Q: The target is a YhcH/YjgK/YiaL family protein from Fusobacteriaceae, with this sequence: MIFGQMNELKFYKGISSGLDMAIEAIENGSYINGVVGKNELDGDNVFFNLQECKTKVLEECFFEGHKKYIDIHVVIDGEEGIGYSLKDSLKEKTEYNEESDFQVLEGTEEYRLNMTKDNFLIVFPDEPHMPLIAKNNEPKELKKVVFKIKY

The starting design is an 82-residue minibinder: GVLFEAPVEFSSGSDVLVRLDEDGTLTLIRDGRSVTLPAFLFDRRILERMRARVANPDEFFRRFVRYQRAALEVFYEQEAAR

Predicted structure:
């Protein structure tokens, strides 16, 4: 995983052309004016999902896993905790759904990353993460995007 | 073997000695105390792909650890609080 400051995102270019495209869209701010839901940069190879939602109490949060796409989590407004644990420390709860690139896992968070508009989180395939954790266990409004880059 | 070892300045203004081993193990040392993180932060194959594309590969891991300082500070503080 990569967790860092938005103004340092350019250092992480060079992994793939799809990831570079997403990073460039973040740097130029074009994602801010996206529609709720899917916004394509290169069809199904590179897109982002814009979400307007609320953070949740920890007991309502769950680990999710992906196998086909790299995620970049970026906050537009509000804040969230994202829990992070190694896959080997978690148990698979659902079978992997190939169509949605989605699996639920269960266990405890080993680390929690505080996400605001000033930072980003990149997670690679097979890196489970638990988004939408409410600060101080108090649900609040959140606007965010998740970039998806085919791996 | 050791891929990288050097001091990194945290946002608190304190320095932490950071060691990255070839197996991806990360060790953070301050005031005689050490915190060891498993090889979870960085996929070695991705890091080598990035390193192959920079003008000065010998400097890559020092720069990468410096750019990761925010993440390292979070992991150090949360691990040290356990």
């Amino acid at each position: 995983m990569i967790f860092g400051q938005m103004n340092e995102l350019k250092f992480y270019k060079g992994i793939s052309s799809g990831l570079d495209m997403a990073i460039e869209a973040i740097e130029n701010g074009s994602y801010i004016n996206g529609v709720v839901g899917k916004n394509e940069l290169d069809g199904d190879n590179v897109f982002f999902n814009l979400q307007e939602c609320k953070t949740k109490v920890l007991e309502e949060c769950f680990f999710e896993g992906h196998k086909k796409y790299i995620d970049i989590h970026v906050v537009i407004d509000g804040e969230e905790g994202i829990g992070y644990s190694l896959k080997d420390s978690l148990k698979e709860k659902t079978e992997y759904n190939e169509e949605s690139d989605f699996q639920v896992l269960e266990g405890t968070e080993e680390y929690r990353l505080n996400m605001t508009k000033d930072n980003f989180l990149i997670v690679f395939p097979d890196e489970p993460h638990m988004p939408l954790i409410a600060k101080n266990n108090e649900p609040k409004e959140l606007k965010k995007v998740v970039f998806k880059i085919k791996y | 073997g050791v891929l990288f070892e050097a001091p990194v300045e945290f946002s608190s203004g304190s320095d932490v000695l950071v060691r990255l081993d070839e197996d991806g193990t990360l060790t953070l040392i301050r005031d005689g105390r050490s915190v060891t993180l498993p090889a979870f932060l960085f996929d070695r194959r991705i890091l080598e792909r990035m390193r192959a594309r920079v003008a000065n590969p010998d400097e890559f891991f020092r720069r990468f650890v410096r750019y990761q300082r925010a993440a390292l500070e979070v992991f150090y503080e949360q691990e040290a609080a356990r």

What is the site like?

A: It spans the target's M1, I2 and F3, a helix and loop carrying E8, F11, Y12 and I15, and later stretches including Y84, L86, Y111, F124 and Y151. All structures and binding outcomes here are computer predictions, not measurements. Each variant builds on the best design so far, and its mutations carry forward only if it ranks higher.

Q: Take Q to F at position 68 of the binder, where glutamine hydrogen-bonds to target Y12. Is this variant predicted to bind worse than the start?

A: No, it is about equivalent, so the start stays. F68 packs against target I2, which may offset the lost hydrogen bond.

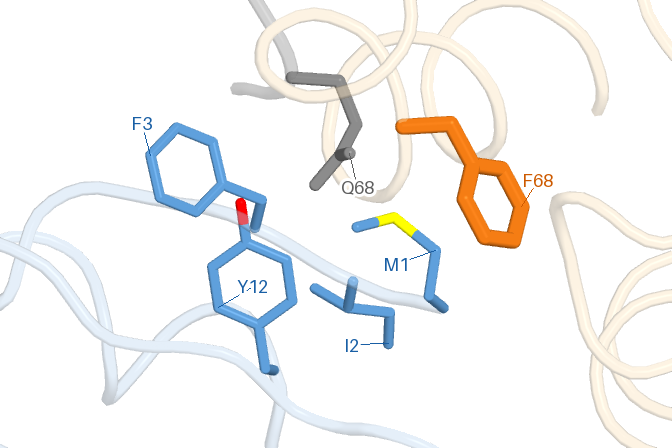
Q to F at position 68, with the old side chain gray, the new one orange, and target M1, I2, F3 and Y12 blue. Each close-up shows one of several predicted models, with close polar atoms joined by dashes; the text counts only contacts that most of the models share.

Q: Characterise I to L at position 46, F to Y at 75 and E to K at 79. Binder I46, in the first helix, touches target I15 and F124. F75, in the second, meets target M1, Y111 and L113, and E79 hydrogen-bonds to target Y111.

A: Predicted binding is impaired. The binder cannot be placed reliably, so no contacts explain the loss.

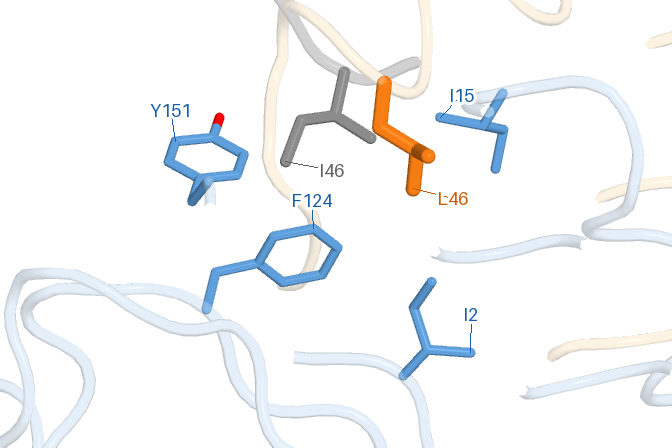
I to L at position 46, with target I2, I15, F124 and Y151.

Q: Imagine M to E at position 50, Q to H at 68 and E to Y at 79. Binder M50 rests on target Y12 and I15, while the others hydrogen-bond to target Y12 and Y111 respectively. How would affinity compare?

A: It is predicted to be far lower, with no dependable pose. Putting a charge on a greasy patch is one possible cause.

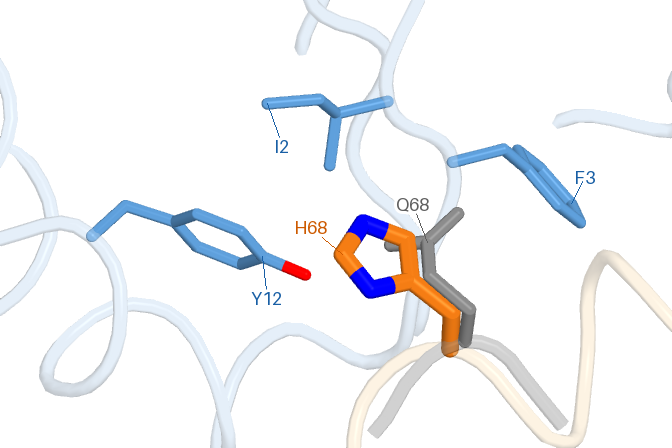
Q to H at position 68, with target I2, F3 and Y12.

Q: What do L to W at position 41 and R to Y at 69 do to affinity? The leucine, in a loop, grazes target M1, and the arginine forms a salt bridge with target E8.

A: They sharply reduce predicted affinity, leaving the binder's placement uncertain. The lost charge pair or tryptophan's bulk could be responsible.

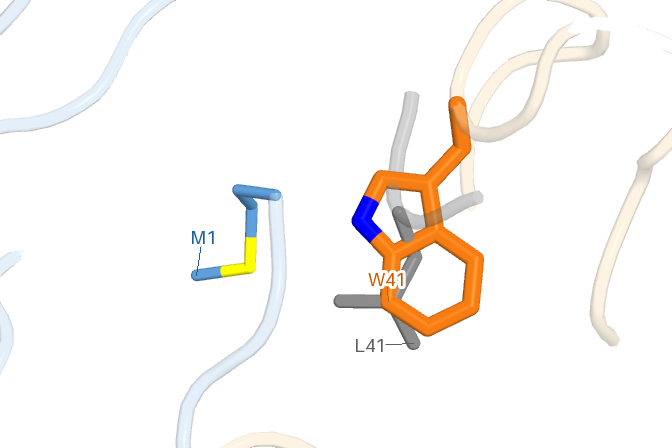
L to W at position 41, laid onto the earlier pose beside target M1.

Q: Is I to F at position 46, with A to T at 71 and E to S at 79, an upgrade? The isoleucine touches target I15 and F124, the alanine meets target F3, and the glutamate hydrogen-bonds to target Y111.

A: Yes, it is a predicted upgrade, and all three carry forward. F46 keeps the isoleucine's partners, adds target I2 and Y12, and makes a backbone hydrogen bond to target Y151. T71 touches target M1 and hydrogen-bonds to the backbone of target F3, while S79 keeps the bond to target Y111. Binder D43 also gains a hydrogen bond to target Y151. The ring plausibly fills a hydrophobic hollow better, though this variant cannot apportion credit.

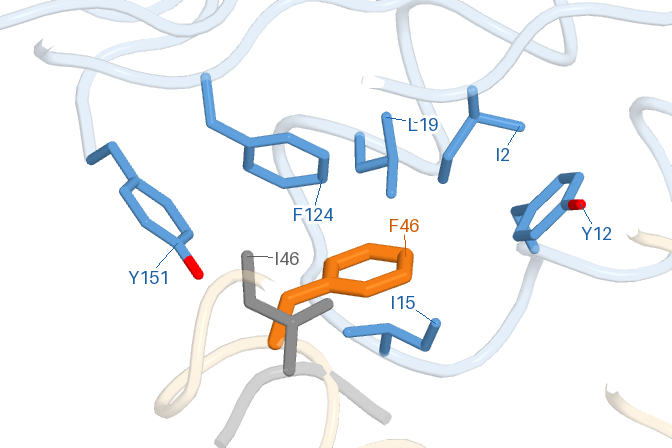
I to F at position 46, with target I2, Y12, I15, L19, F124 and Y151.

Q: Is binding worse with L to K at position 41, D to E at 43 and F to D at 75? Binder L41 brushes target M1, D43 contacts target F124 and Y151, and F75 lies against target M1, Y84 and Y111.

A: Yes, it is predicted to be far worse, and no convincing pose emerges. New charges beside largely nonpolar groups may be costly.

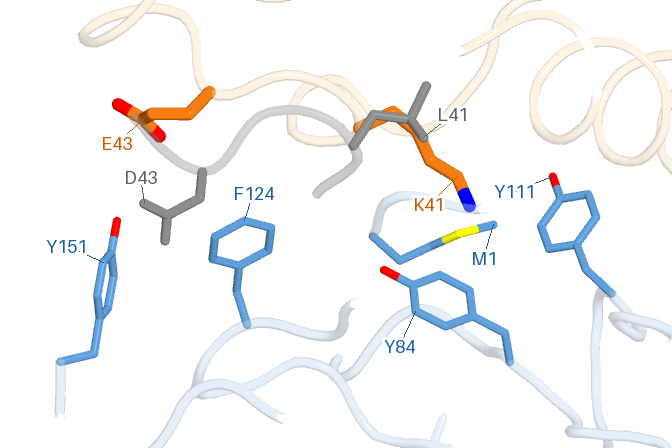
D to E at position 43 and L to K at 41, laid onto the earlier pose near target M1, Y84, Y111, F124 and Y151.

Q: Describe the outcome of F to I at position 40, F to L at 46 and R to A at 53. Binder F40 touches target L86, F46 sits among target I2, Y12, I15 and F124, and R53 hydrogen-bonds to the target backbone at F11 and K13.

A: Modelled binding is impaired. I40 retains target L86, but L46 loses target Y12 and the bond to target Y151, and A53 makes no lasting contact. Shrinking either 46 or 53 could explain it.

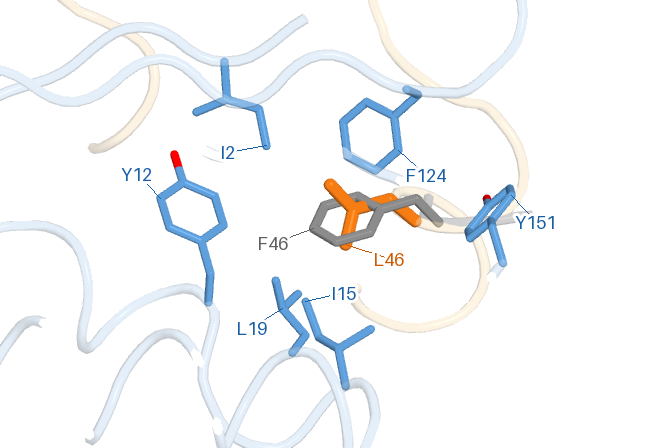
F to L at position 46, with target I2, Y12, I15 and F124.

Q: Suppose the mutations are F to I at position 40, R to F at 45 and S to V at 79, whose present residues contact target L86, Y151 and Y111 respectively. How would affinity compare?

A: Expected affinity is lower. I40 adds target M1, Y84 and Y111, and F45 reaches target F11, Y12 and I15. However, V79 touches target Y111 without a hydrogen bond, and binder D43 loses target F124 and Y151. The lost polar contacts may outweigh the extra packing.

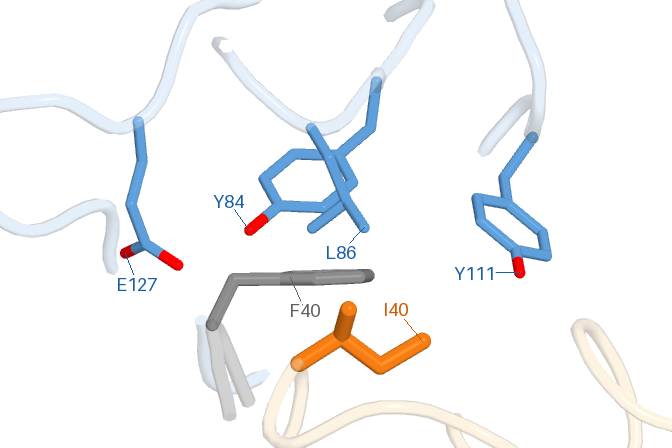
F to I at position 40, with target Y84, L86, Y111 and E127.

Q: What do F to N at position 40, M to N at 50 and F to I at 75 do to affinity? Binder F40 meets target L86, M50 covers target F11, Y12 and I15, and F75 touches target M1, Y84 and Y111.

A: They reduce predicted affinity. N40 hardly reaches target L86, N50 keeps only target I15, and I75 keeps only target Y111. Thinner hydrophobic packing is the likely cause, though no one mutation can be blamed.

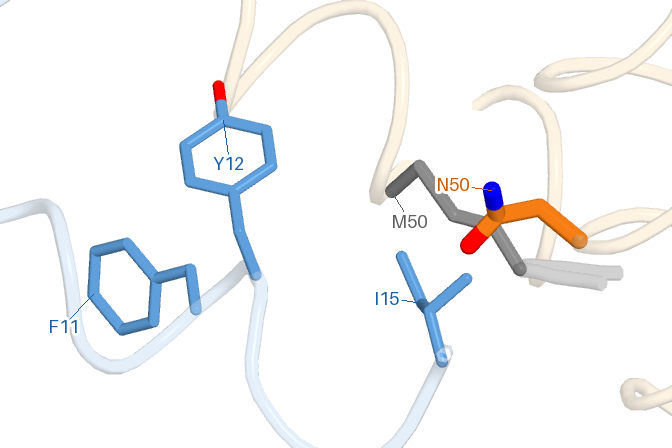
M to N at position 50, with target F11, Y12 and I15.

Q: Is L to F at position 41 an upgrade? The leucine only skims target M1.

A: Yes, it is a predicted upgrade and becomes the best design so far. F41 settles against target L86, and binder R53 picks up target G14. The ring probably reaches nonpolar surface that leucine uses poorly.

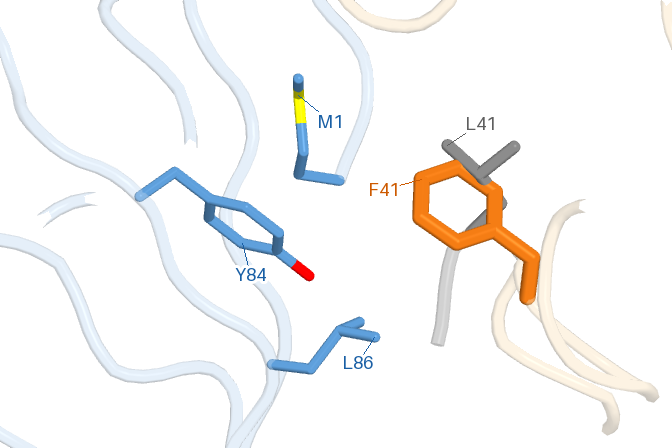
L to F at position 41, with target M1, Y84 and L86.

Q: Is binding worse with T to R at position 71 and F to Y at 75? The threonine touches target M1 and hydrogen-bonds to the backbone of target F3, while the phenylalanine rests on target M1, Y84 and Y111.

A: Yes, predicted binding is far worse, without a trustworthy pose. Arginine may be too large so close to the target backbone, although tyrosine's added hydroxyl could also interfere.

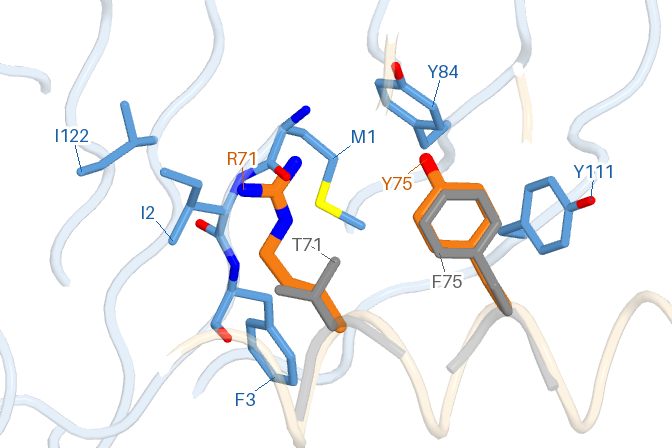
T to R at position 71 and F to Y at 75, laid onto the earlier pose near target M1, I2, F3, Y84 and Y111.

Q: Characterise F to I at position 46. The phenylalanine contacts target I2, Y12, I15 and F124, and its backbone hydrogen-bonds to target Y151.

A: Computed binding is severely impaired. I46 touches target I15, F124 and Y151 but gives up target I2, Y12 and the hydrogen bond. Contacts gained at binder positions 40 and 41 do not compensate. As the only mutation, this shows that F46 matters, probably because its broad ring spans a hollow that isoleucine only partly fills.

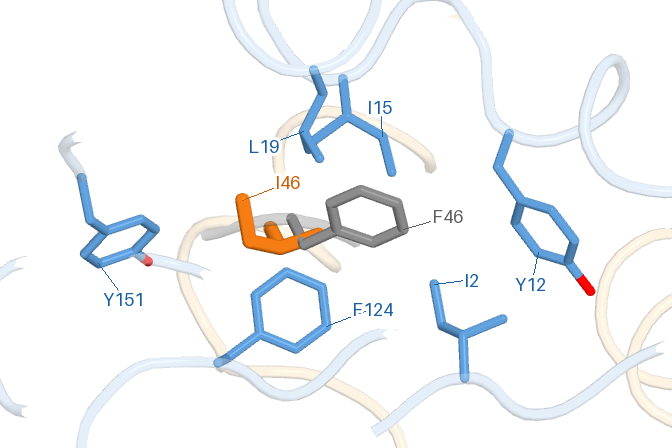
F to I at position 46, with target I2, Y12, I15, L19, F124 and Y151.

Q: Imagine M to T at position 50 and S to Y at 79. The methionine lies across target F11, Y12 and I15, and the serine hydrogen-bonds to target Y111. How would affinity compare?

A: It is expected to be far lower, and the pose is too uncertain to supply contacts. Threonine may be too short for methionine's patch, or tyrosine too bulky beside target Y111.

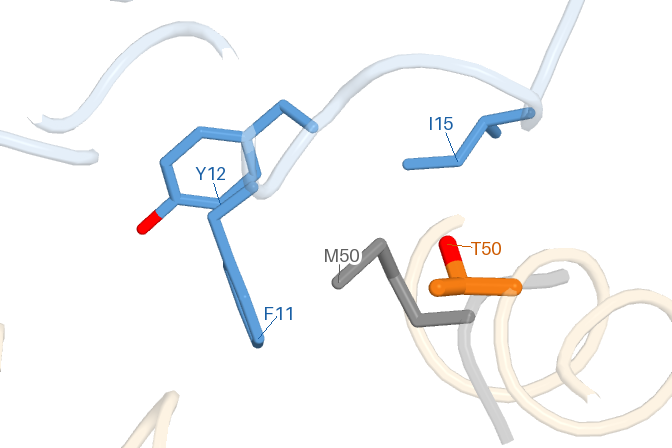
M to T at position 50, with target F11, Y12 and I15.

Q: What happens to affinity with R to N at position 49 and F to V at 64? The arginine leans on target I15, and the phenylalanine on target F11.

A: Predicted affinity drops steeply, and the binder finds no reliable placement. Both side chains get shorter, which might leave those hydrophobic target residues less covered.

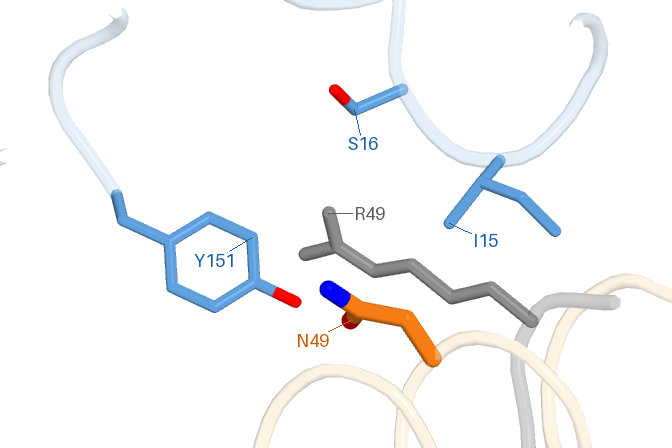
R to N at position 49, with target I15, S16 and Y151.

Q: Is R to Q at position 53, with R to V at 63 and F to I at 64, an upgrade? Binder R53 touches target G14, while R63 and F64 both meet target F11.

A: No, it is a large predicted downgrade. Q53 hydrogen-bonds to the backbone of target G14, but neither V63 nor I64 stays in contact with the target, and binder F41 loses target L86. Reduced packing around target F11 may contribute. Valine and isoleucine also tend to suit helices poorly, so they could unsettle the binder's second helix.

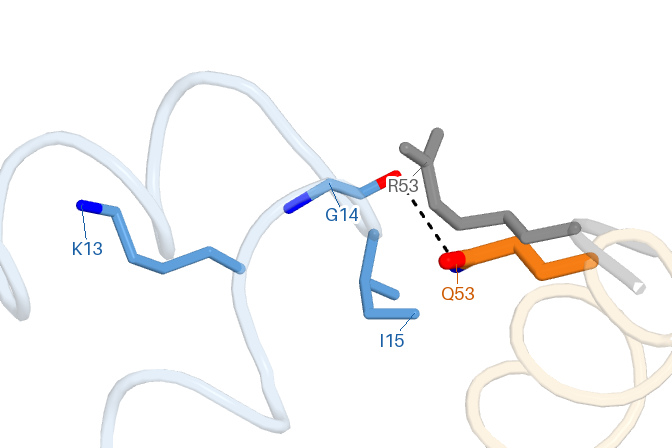
R to Q at position 53, with target K13, G14 and I15.

Q: Is binding worse with L to I at position 37 and F to A at 40? In the best design so far, neither L37, in a strand, nor F40, in the following loop, has a consistent target contact.

A: No, it is predicted to be better, and both carry forward. I37 just brushes target Y111, and A40 sits against target L86. Neighbouring F41 gains packing with target Y84 and Y111 and a backbone-to-backbone hydrogen bond with target M1. Meanwhile, binder P38 loses target L86, and binder M50 and R63 lose target F11. Less bulk at 40 may let the loop seat F41 more snugly, but the two mutations' effects cannot be separated.

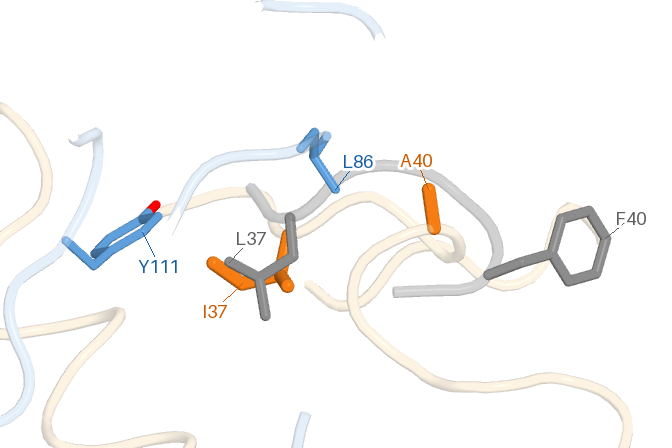
F to A at position 40 and L to I at 37, with the old binder laid onto the new pose beside target L86 and Y111.

Q: Describe the outcome of I to A at position 37, F to R at 46 and R to W at 69. Binder I37 grazes target Y111, F46 nestles among target I2, Y12, I15, L19 and F124, and R69 pairs with target E8.

A: Modelled binding is greatly impaired, with no credible pose. A charge in the hydrophobic hollow and the loss of the salt bridge are both plausible causes.

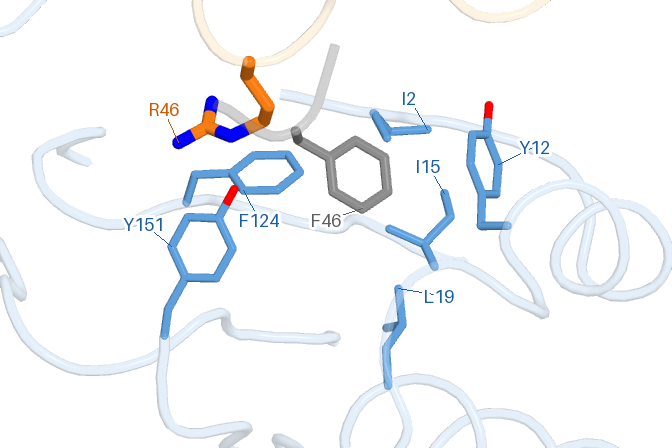
F to R at position 46, laid onto the earlier pose among target I2, Y12, I15, L19, F124 and Y151.

Q: Which design is best overall?

A: It carries L to I at position 37, F to A at 40, L to F at 41, I to F at 46, A to T at 71 and E to S at 79. It is predicted to bind far better than the start, with a confidently modelled interface.

Its sequence is: GVLFEAPVEFSSGSDVLVRLDEDGTLTLIRDGRSVTIPAAFFDRRFLERMRARVANPDEFFRRFVRYQRATLEVFYEQSAAR

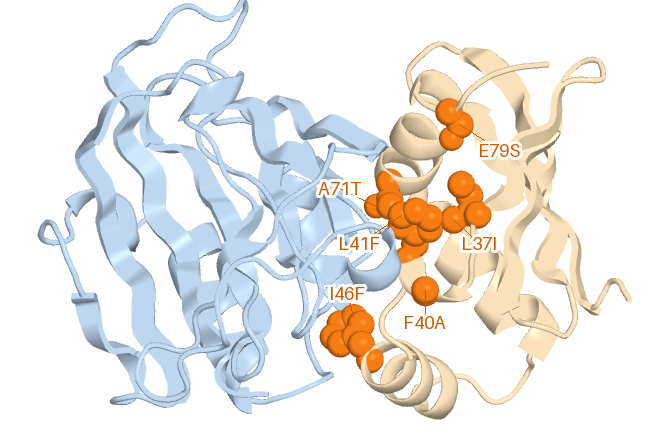
The whole final complex, with the target pale blue, the binder pale orange, and side chains that differ from the start as orange spheres.

Q: What does this target want from a binder?

A: The predictions favor aromatic anchors flanked by polar contacts. The clearest evidence, from single mutations, supports phenylalanine at binder position 46, among target I2, Y12, I15, L19 and F124, and at 41, against target Y84, L86 and Y111. A small residue at 40 accompanies the fullest packing of F41.

Less certainly, because their mutations come in groups, the predictions favor methionine at 50 over target Y12 and I15, phenylalanine at 75 against target M1 and Y111, and a compact threonine at 71 bonding to the backbone of target F3. They also favor keeping binder D43 bonded to target Y151, R53 to the target backbone at K13, R69 to target E8 and S79 to target Y111. Position 68 accepts glutamine or phenylalanine about equally.

They disfavor a smaller side chain at 46. Variants that put charges at 41, 46, 50, 71 or 75, place tyrosine at 75 or 79, or replace binder F64 or R69 also rank lower, though always alongside other mutations.